# Editing a nanobody against a transglutaminase-like protein

A phenylalanine juts from a helix of the target, a transglutaminase-like domain-containing protein from Enterobacterales, and the binding loops of a nanobody gather around its ring. Leucines and an isoleucine extend this hydrophobic patch, with a glutamate and an asparagine at its margins.

Target sequence: MTDQASIPVDTPVLALATDAYSSLKNILNDNGTSDTTGTCMFASLLVCEFAHRRGMSAAVRGGNGTDDGGIFNESGGHGHYWCEVSAGEMIFYIDIAAEQFGYPSFIIKNANDVSGWPRYIPGDQVTVDEHVRITLSGGIR

Starting nanobody: QLQLVESGGGLVQAGGSMRLSCAASRNFGYDVMGWHRQAPGKQRELVAKIFLDRTNYADSVKGRFTISRDNTKNTVYLQMNSLKVEDTAVYYCAALYLIRNDYYWGQGTQVTVSS

Structure prediction before any mutation:
């Protein structure tokens, strides 16, 4: 086929991802790094907040890269977190911590887009929600 | 680095209300801010926390306590209503800087609820 069609990115979703990514980079720069590796949970929470400020619903998604969701690329599955955002009738995955997978900035994918890499497969949400709770408690419990 | 100073504690009768304040020495927009308490002979426990637009409460205080913040004053509040004698404790403000997993604690303020 001549086209692995990308679904057009909604302009508000692009603005959201751009603003959240810029904020994350500023926070990391204040801590002596420019690399988003290891920040995917914090990054996902930040995108959720920015979405809520814009009246969009959002949720943290994630998986372990083996038998419970994750991010998938040419080298296989990886544990990761990202944000799911609703914009009108469309669902987008926003990942502002994708540099560890070889991407130069952030990724926006329509949740229905299964073409190409990377692919985002949500794992068990009860597990993800518990990991969020643990992160926000500093690892206690 | 981050200094936290609690105020607003004191003596209050059961059924009463009290508001605690925690002033921070810097902006805390990306910190998990919270209140913990420690009653005599007990372990310190989470009371409430706030991160961005997310809040969480211990079951024992849900519906009675409200955490809030004012980023322009670098201040976090704990509004405590319908106080019980069991709420008597030293209350500590805490900040968790998620990027480094660093905790910062205030010195604490005593809340005493008398029957």
């Amino acid at each position: 086929m001549t086209d692995q069609a990308s679904i057009p990115v909604d302009t508000p979703v692009l603005a959201l991802a751009t603003d959240a990514y810029s904020s994350l980079k500023n926070i990391l720069n204040d801590n002596g790094t420019s690399d988003t590796t290891g920040t995917c949970m914090f990054a996902s929470l930040l995108v959720c907040e920015f979405a809520h400020r814009r009246g969009m619903s959002a949720a943290v998604r994630g998986g372990n890269g083996t038998d419970d969701g994750g991010i998938f690329n040419e080298s296989g599955g990886h544990g990761h977190y990202w944000c799911e955002v609703s914009a009108g009738e469309m669902i987008f995955y926003i990942d502002i911590a994708a540099e560890q997978f070889g991407y130069p900035s952030f990724i926006i994918k329509n949740a229905n887009d299964v073409s190409g890499w990377p692919r985002y497969i949500p794992g068990d949400q009860v597990t993800v929600d518990e990991h969020v709770r643990i992160t926000l408690s500093g690892g206690i419990r | 680095q981050l200094q936290l100073v609690e105020s607003g504690g004191g003596l209050v009768q059961a059924g009463g209300s009290m508001r605690l304040s925690c002033a921070a020495s810097r902006n805390f927009g990306y910190d998990v801010m919270g209140w913990h308490r420690q009653a005599p002979g007990k372990q310190r426990e989470l009371v409430a926390k706030i991160f961005l637009d997310r809040t969480n409460y211990a079951d024992s205080v849900k519906g009675r306590f409200t955490i809030s913040r004012d980023n322009t004053k670098n201040t976090v509040y704990l509004q405590m209503n319908s106080l019980k004698v069991e709420d008597t404790a030293v209350y500590y403000c805490a900040a968790l800087y998620l990027i480094r997993n660093d905790y910062y604690w205030g010195q604490g303020t005593q809340v005493t609820v008398s029957s």

All structures and changes in binding described here come from computation, and none has been checked by experiment. Residues are numbered sequentially along each chain, not by an antibody scheme. Each design is made from, and compared with, the best one so far, called the reference.

## Design 1: R54Y and N101M

With R54Y in CDR2 and N101M in CDR3, the nanobody is expected to be a much weaker binder. In the reference, R54 lies against target L45, and N101 grazes target G138. The edits replace a flexible cation with a rigid ring and a small amide with a longer, nonpolar chain. Either could disturb the fit, but the variant has no reliable modelled position to inspect.

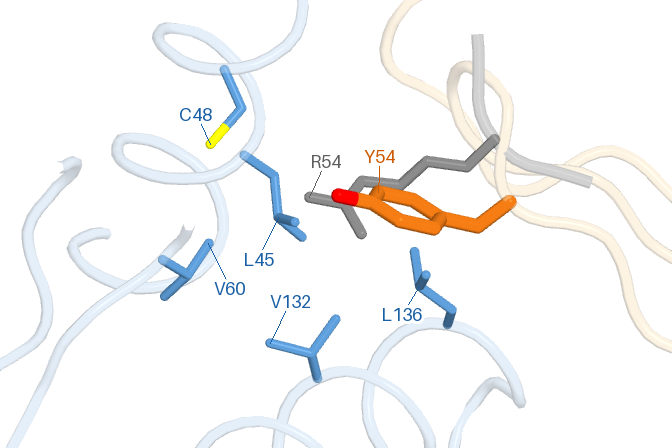
Binder edit R54Y, with the old side chain in gray, the new one in orange, and target L45, V60, V132 and L136 in blue. The close-ups each come from a single predicted structure, whose polar contacts are dashed; the text counts only contacts that most of the models share.

## Design 2: Y30F and R54K

The calculation strongly disfavors Y30F in CDR1 paired with R54K. Binder Y30 rests on target I27, F42 and L46. Phenylalanine removes only its hydroxyl, and lysine keeps the charge of R54, yet the complex can no longer be modelled with confidence. The reference's contacts do not explain so large a loss from such conservative edits.

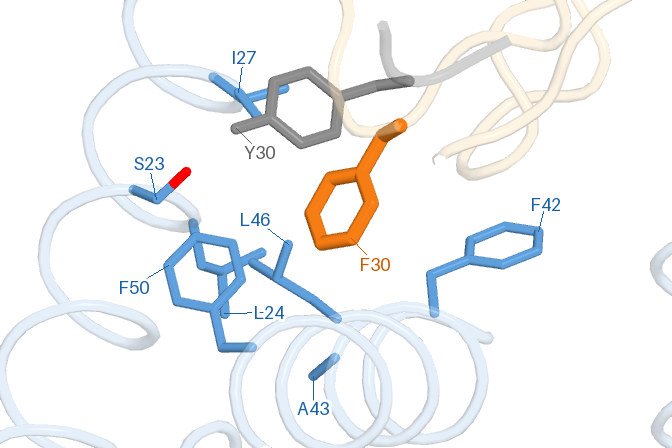
Binder edit Y30F among target I27, F42, L46 and F50.

## Design 3: D31I and D53E

Combining D31I in CDR1 with D53E in CDR2 puts the design far behind in the prediction. Binder D31 has no lasting contact with the target. D53 hydrogen-bonds to target H52 and, through its backbone, to target E49, whose negative charge lies close to its own. Glutamate keeps that charge on a longer arm, which may fit poorly, but the new arrangement is uncertain and D31I could also matter.

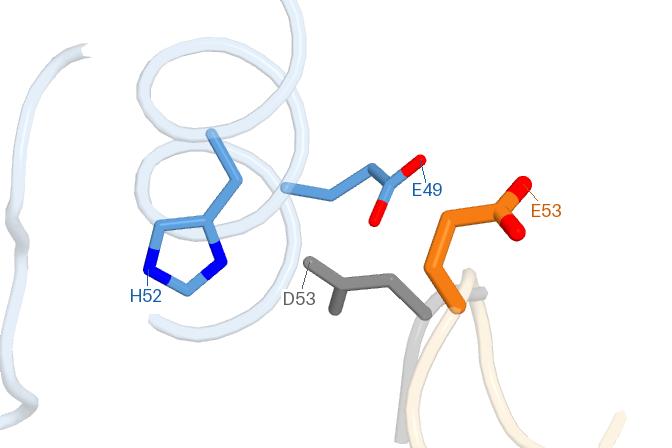
Binder edit D53E beside target E49 and H52, with the variant overlaid on the reference pose.

## Design 4: Y30V and Y97S

Y30V and the CDR3 edit Y97S are together heavily disfavored by the calculation. Valine has less surface than Y30 to offer the hydrophobic patch, and serine may be too short to reach target N31, which binder Y97 touches and hydrogen-bonds to. Both explanations are inferences, since no dependable complex emerges.

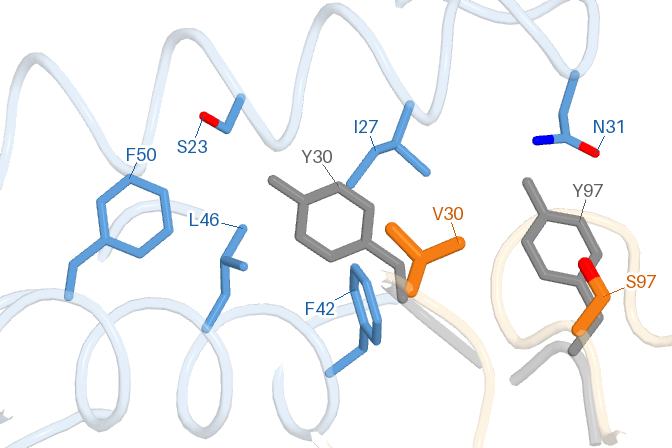
Binder edits Y30V and Y97S, overlaid on the reference pose near target I27, N31, F42 and L46.

## Design 5: Y30L and R100S

A nanobody carrying Y30L and, in CDR3, R100S is expected to be a weaker binder. Leucine is hydrophobic but lacks the flat face of Y30. Serine lacks the reach that lets R100 hydrogen-bond to the backbone and side chain of target N31. The variant's placement is unresolved, so either loss is plausible. The starting nanobody is still the reference.

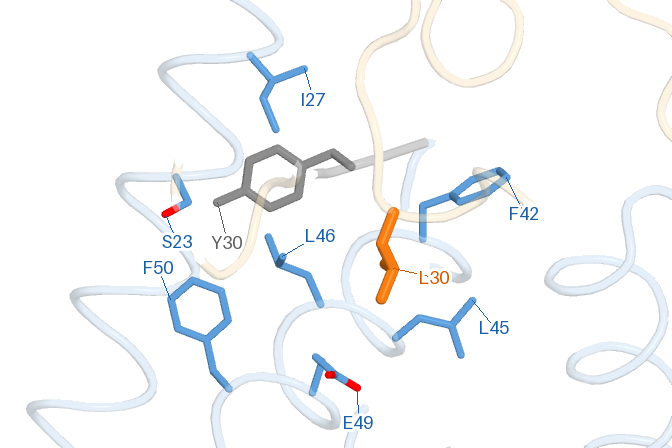
Binder edit Y30L near target I27, F42, L45 and L46.

## Design 6: D53S and Y103V

D53S with the CDR3 edit Y103V comes out far ahead in the prediction. S53 keeps the backbone hydrogen bond to target E49, and its neutral hydroxyl now bonds to that glutamate too, although contact with target H52 disappears. V103 gives up the tyrosine's hydrogen bond to the backbone of target S137 and settles against target I140. Elsewhere, binder R54 loosens from target L45, and binder R100 stops packing against target N31.

Relief of charge repulsion and the new hydrophobic contact probably outweigh these losses, though the share of each edit is unknown. This design becomes the reference.

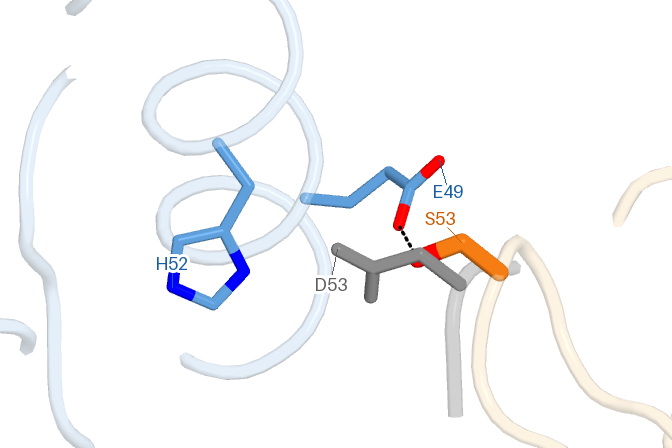
Binder edit D53S beside target E49 and H52.

## Design 7: S53R and L96G

Adding S53R and the CDR3 edit L96G is expected to make a far weaker binder. Arginine complements target E49 in charge, but may be too bulky where S53 hydrogen-bonds at close range. Glycine removes the side chain that meets target L136 and G138, and may slacken the loop. The model cannot place this variant firmly, which leaves the cause open.

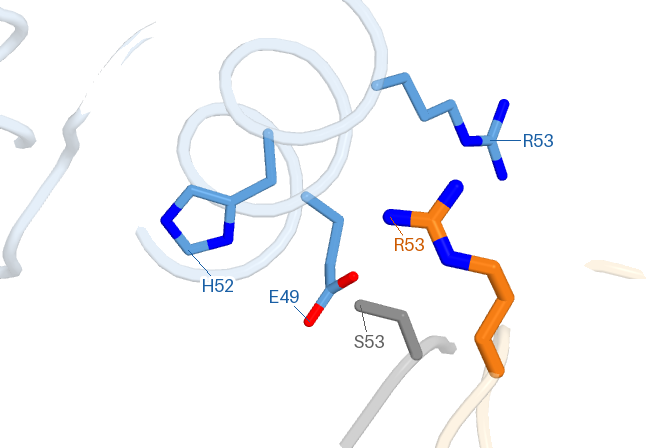
Binder edit S53R with the target's E49, H52 and R53.

## Design 8: Y30W and R54L

The pair Y30W and R54L falls far behind in the prediction. Tryptophan may be too wide for the space Y30 fills against target I27, F42 and L46. Leucine removes the charge and length of R54, which only skims target L45, V132 and L136 in the reference. Without a trustworthy structure, neither edit can be singled out.

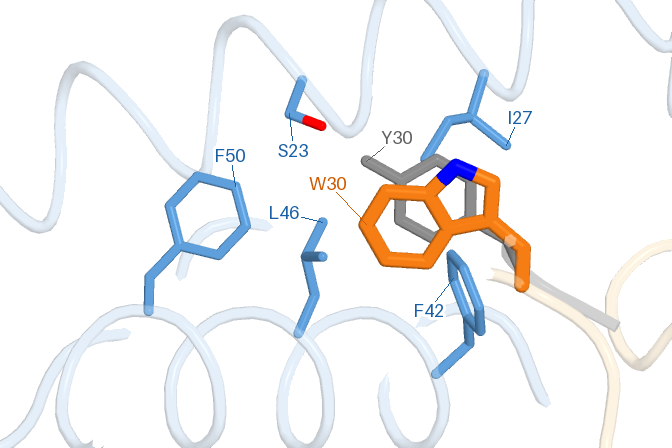
Binder edit Y30W among target I27, F42, L46 and F50.

## Design 9: Y97F and I99D

Y97F and I99D, both in CDR3, are disfavored by the calculation by a wide margin. Phenylalanine lacks the hydroxyl that Y97 offers target N31. Aspartate puts a charge where I99 nestles against target I27 and F42, and burying a carboxylate among nonpolar groups is usually costly. That is a likely problem here, although the variant's binding geometry is unclear.

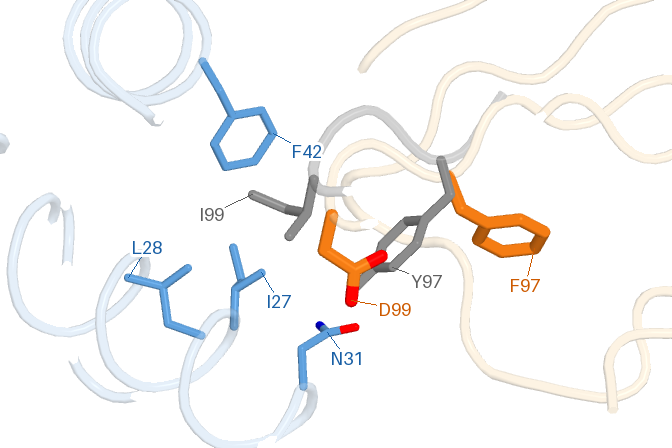
Binder edits I99D and Y97F, overlaid on the reference pose with target I27, L28, N31 and F42.

## Design 10: T55I and D102E

With T55I in CDR2 and D102E in CDR3, the design is expected to be a stronger binder. Neither position touches the target consistently, before or after, so contacts do not explain the gain. An effect on loop shape is possible. Both edits pass into the new reference.

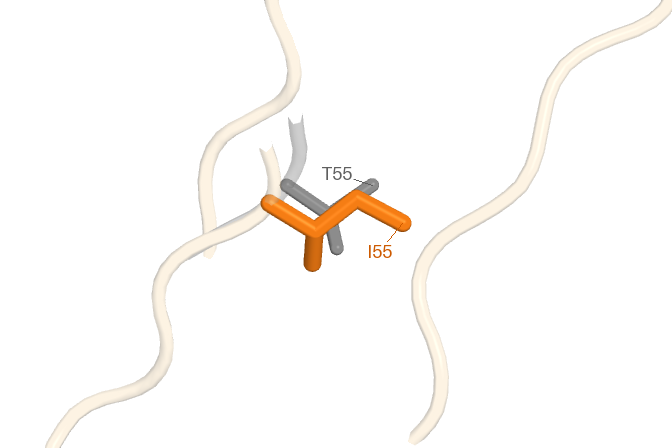
Binder edit T55I, with no target residue near enough to draw.

## Design 11: Y97N

The single edit Y97N is favored by the calculation. Asparagine preserves a hydrogen bond to target N31 while giving up the ring's packing, which suggests that a polar partner matters more here than bulk. The wider interface also adjusts: binder framework residue L46 gains a backbone-to-backbone hydrogen bond with target R141, while binder L96 and I99 lose their packing against target L136 and I27, respectively. The benefit may therefore be partly indirect. Y97N joins the reference.

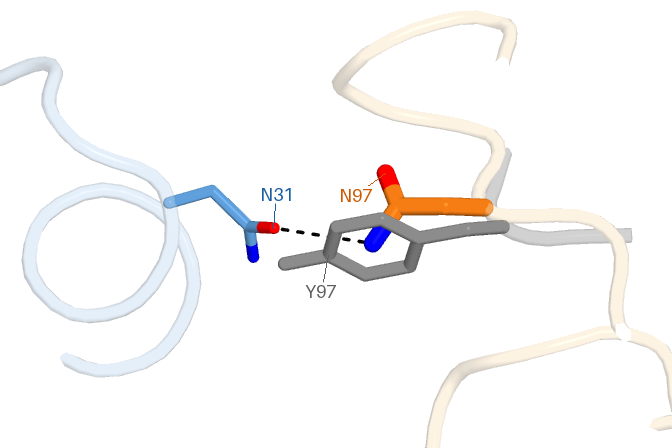
Binder edit Y97N next to target N31.

## Design 12: F51S and S53A

The CDR2 edits F51S and S53A come out far behind in the prediction. Binder F51 spans target F42, L45 and L136, whereas serine reaches only L136. A53 loses the hydrogen bonding to target E49 and merely brushes it. The bonds from binder L46 to target R141 and from binder K49 to target S137 also vanish. Binder L52 gains contact with target L45, apparently too little to compensate.

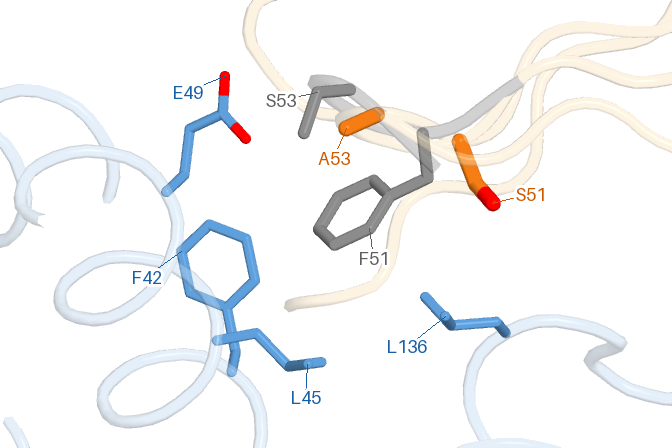
Binder edits F51S and S53A with target F42, L45, E49 and L136.

## Design 13: R54A

R54A alone is expected to give a weaker binder. The arginine lightly touches target L45, V60, V132 and L136, while alanine holds no steady contact. Binder L96 returns to target L136, but the backbone bond between binder L46 and target R141 is lost. The long side chain seems useful even with such glancing contacts, perhaps because it helps orient the nanobody.

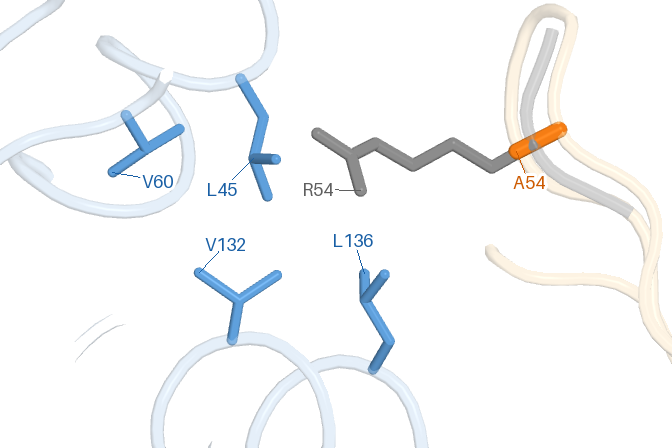
Binder edit R54A near target L45, V60, V132 and L136.

## Design 14: F51Y and L52W

The calculation sharply disfavors F51Y combined with L52W. Y51 retains target L45 and L136 but loses F42, possibly because its hydroxyl is a poor match for the nonpolar patch. W52 keeps the leucine's contact with target E49 and extends to target R53. Binder L96 gains target L136, and binder K49 loses its bond to target S137. Either enlarged side chain could be displacing CDR2.

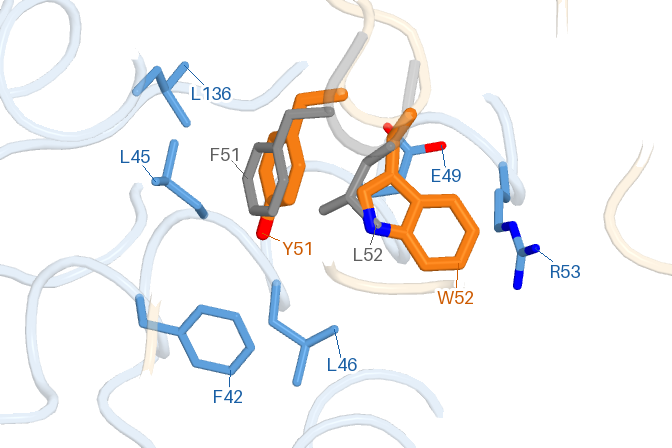
Binder edits F51Y and L52W with target F42, L45, E49, R53 and L136.

## Design 15: S53E and L96Y

S53E together with L96Y comes out behind in the prediction. E53 keeps the backbone bond to target E49 and bonds to target H52, but replaces serine's hydroxyl with a negative charge beside E49. Y96 keeps target G138 and adds I140. Binder R54, L98 and V103 also gain packing, while binder K49 loses its bond to the backbone of target L136. Repulsion and lost hydrogen bonding plausibly outweigh the extra packing, and the reference stands.

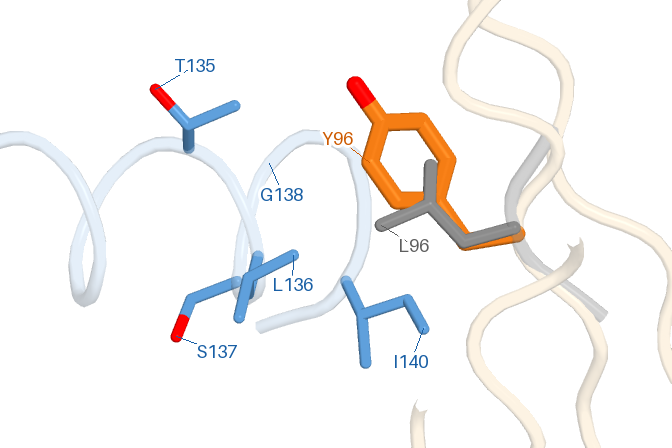
Binder edit L96Y near target L136, S137, G138 and I140.

## The resulting nanobody

Design 11 is the best of the series. It carries D53S, T55I, Y97N, D102E and Y103V, and is expected to be a much stronger binder than the starting nanobody.

Final sequence: QLQLVESGGGLVQAGGSMRLSCAASRNFGYDVMGWHRQAPGKQRELVAKIFLSRINYADSVKGRFTISRDNTKNTVYLQMNSLKVEDTAVYYCAALNLIRNEVYWGQGTQVTVSS

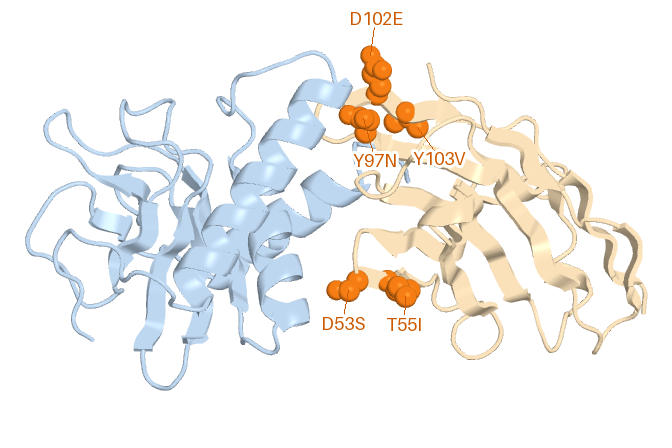
The whole final complex, with the target in pale blue, the binder in pale orange, and side chains that differ from the start as orange spheres.

## What this target wants from a binder

The predictions favor close hydrophobic cover of target F42 and its surroundings. In the confidently modelled final complex, binder Y30, F51, L98 and I99 all meet that ring, and V32 joins F51 on target L136. Binder V103 and framework residues H36 and W105 gather on target I140, with binder L96 against target G138.

Around this core, the calculation prefers compact, neutral hydrogen-bonding side chains: serine at binder position 53 for target E49, and asparagine at 97 for target N31. It also prefers arginine to alanine at 54, and favors I55 and E102 as a pair, for reasons the contacts do not reveal. Hydrogen bonds from binder K49 and the backbone of binder L46 hold the target's C-terminal stretch.

The predictions argue against an acidic residue facing target E49, a charge on the hydrophobic patch, and replacing binder Y30 or F51, even with similar rings. These cautions come from paired edits, so each is less certain than the single-edit results at positions 54 and 97.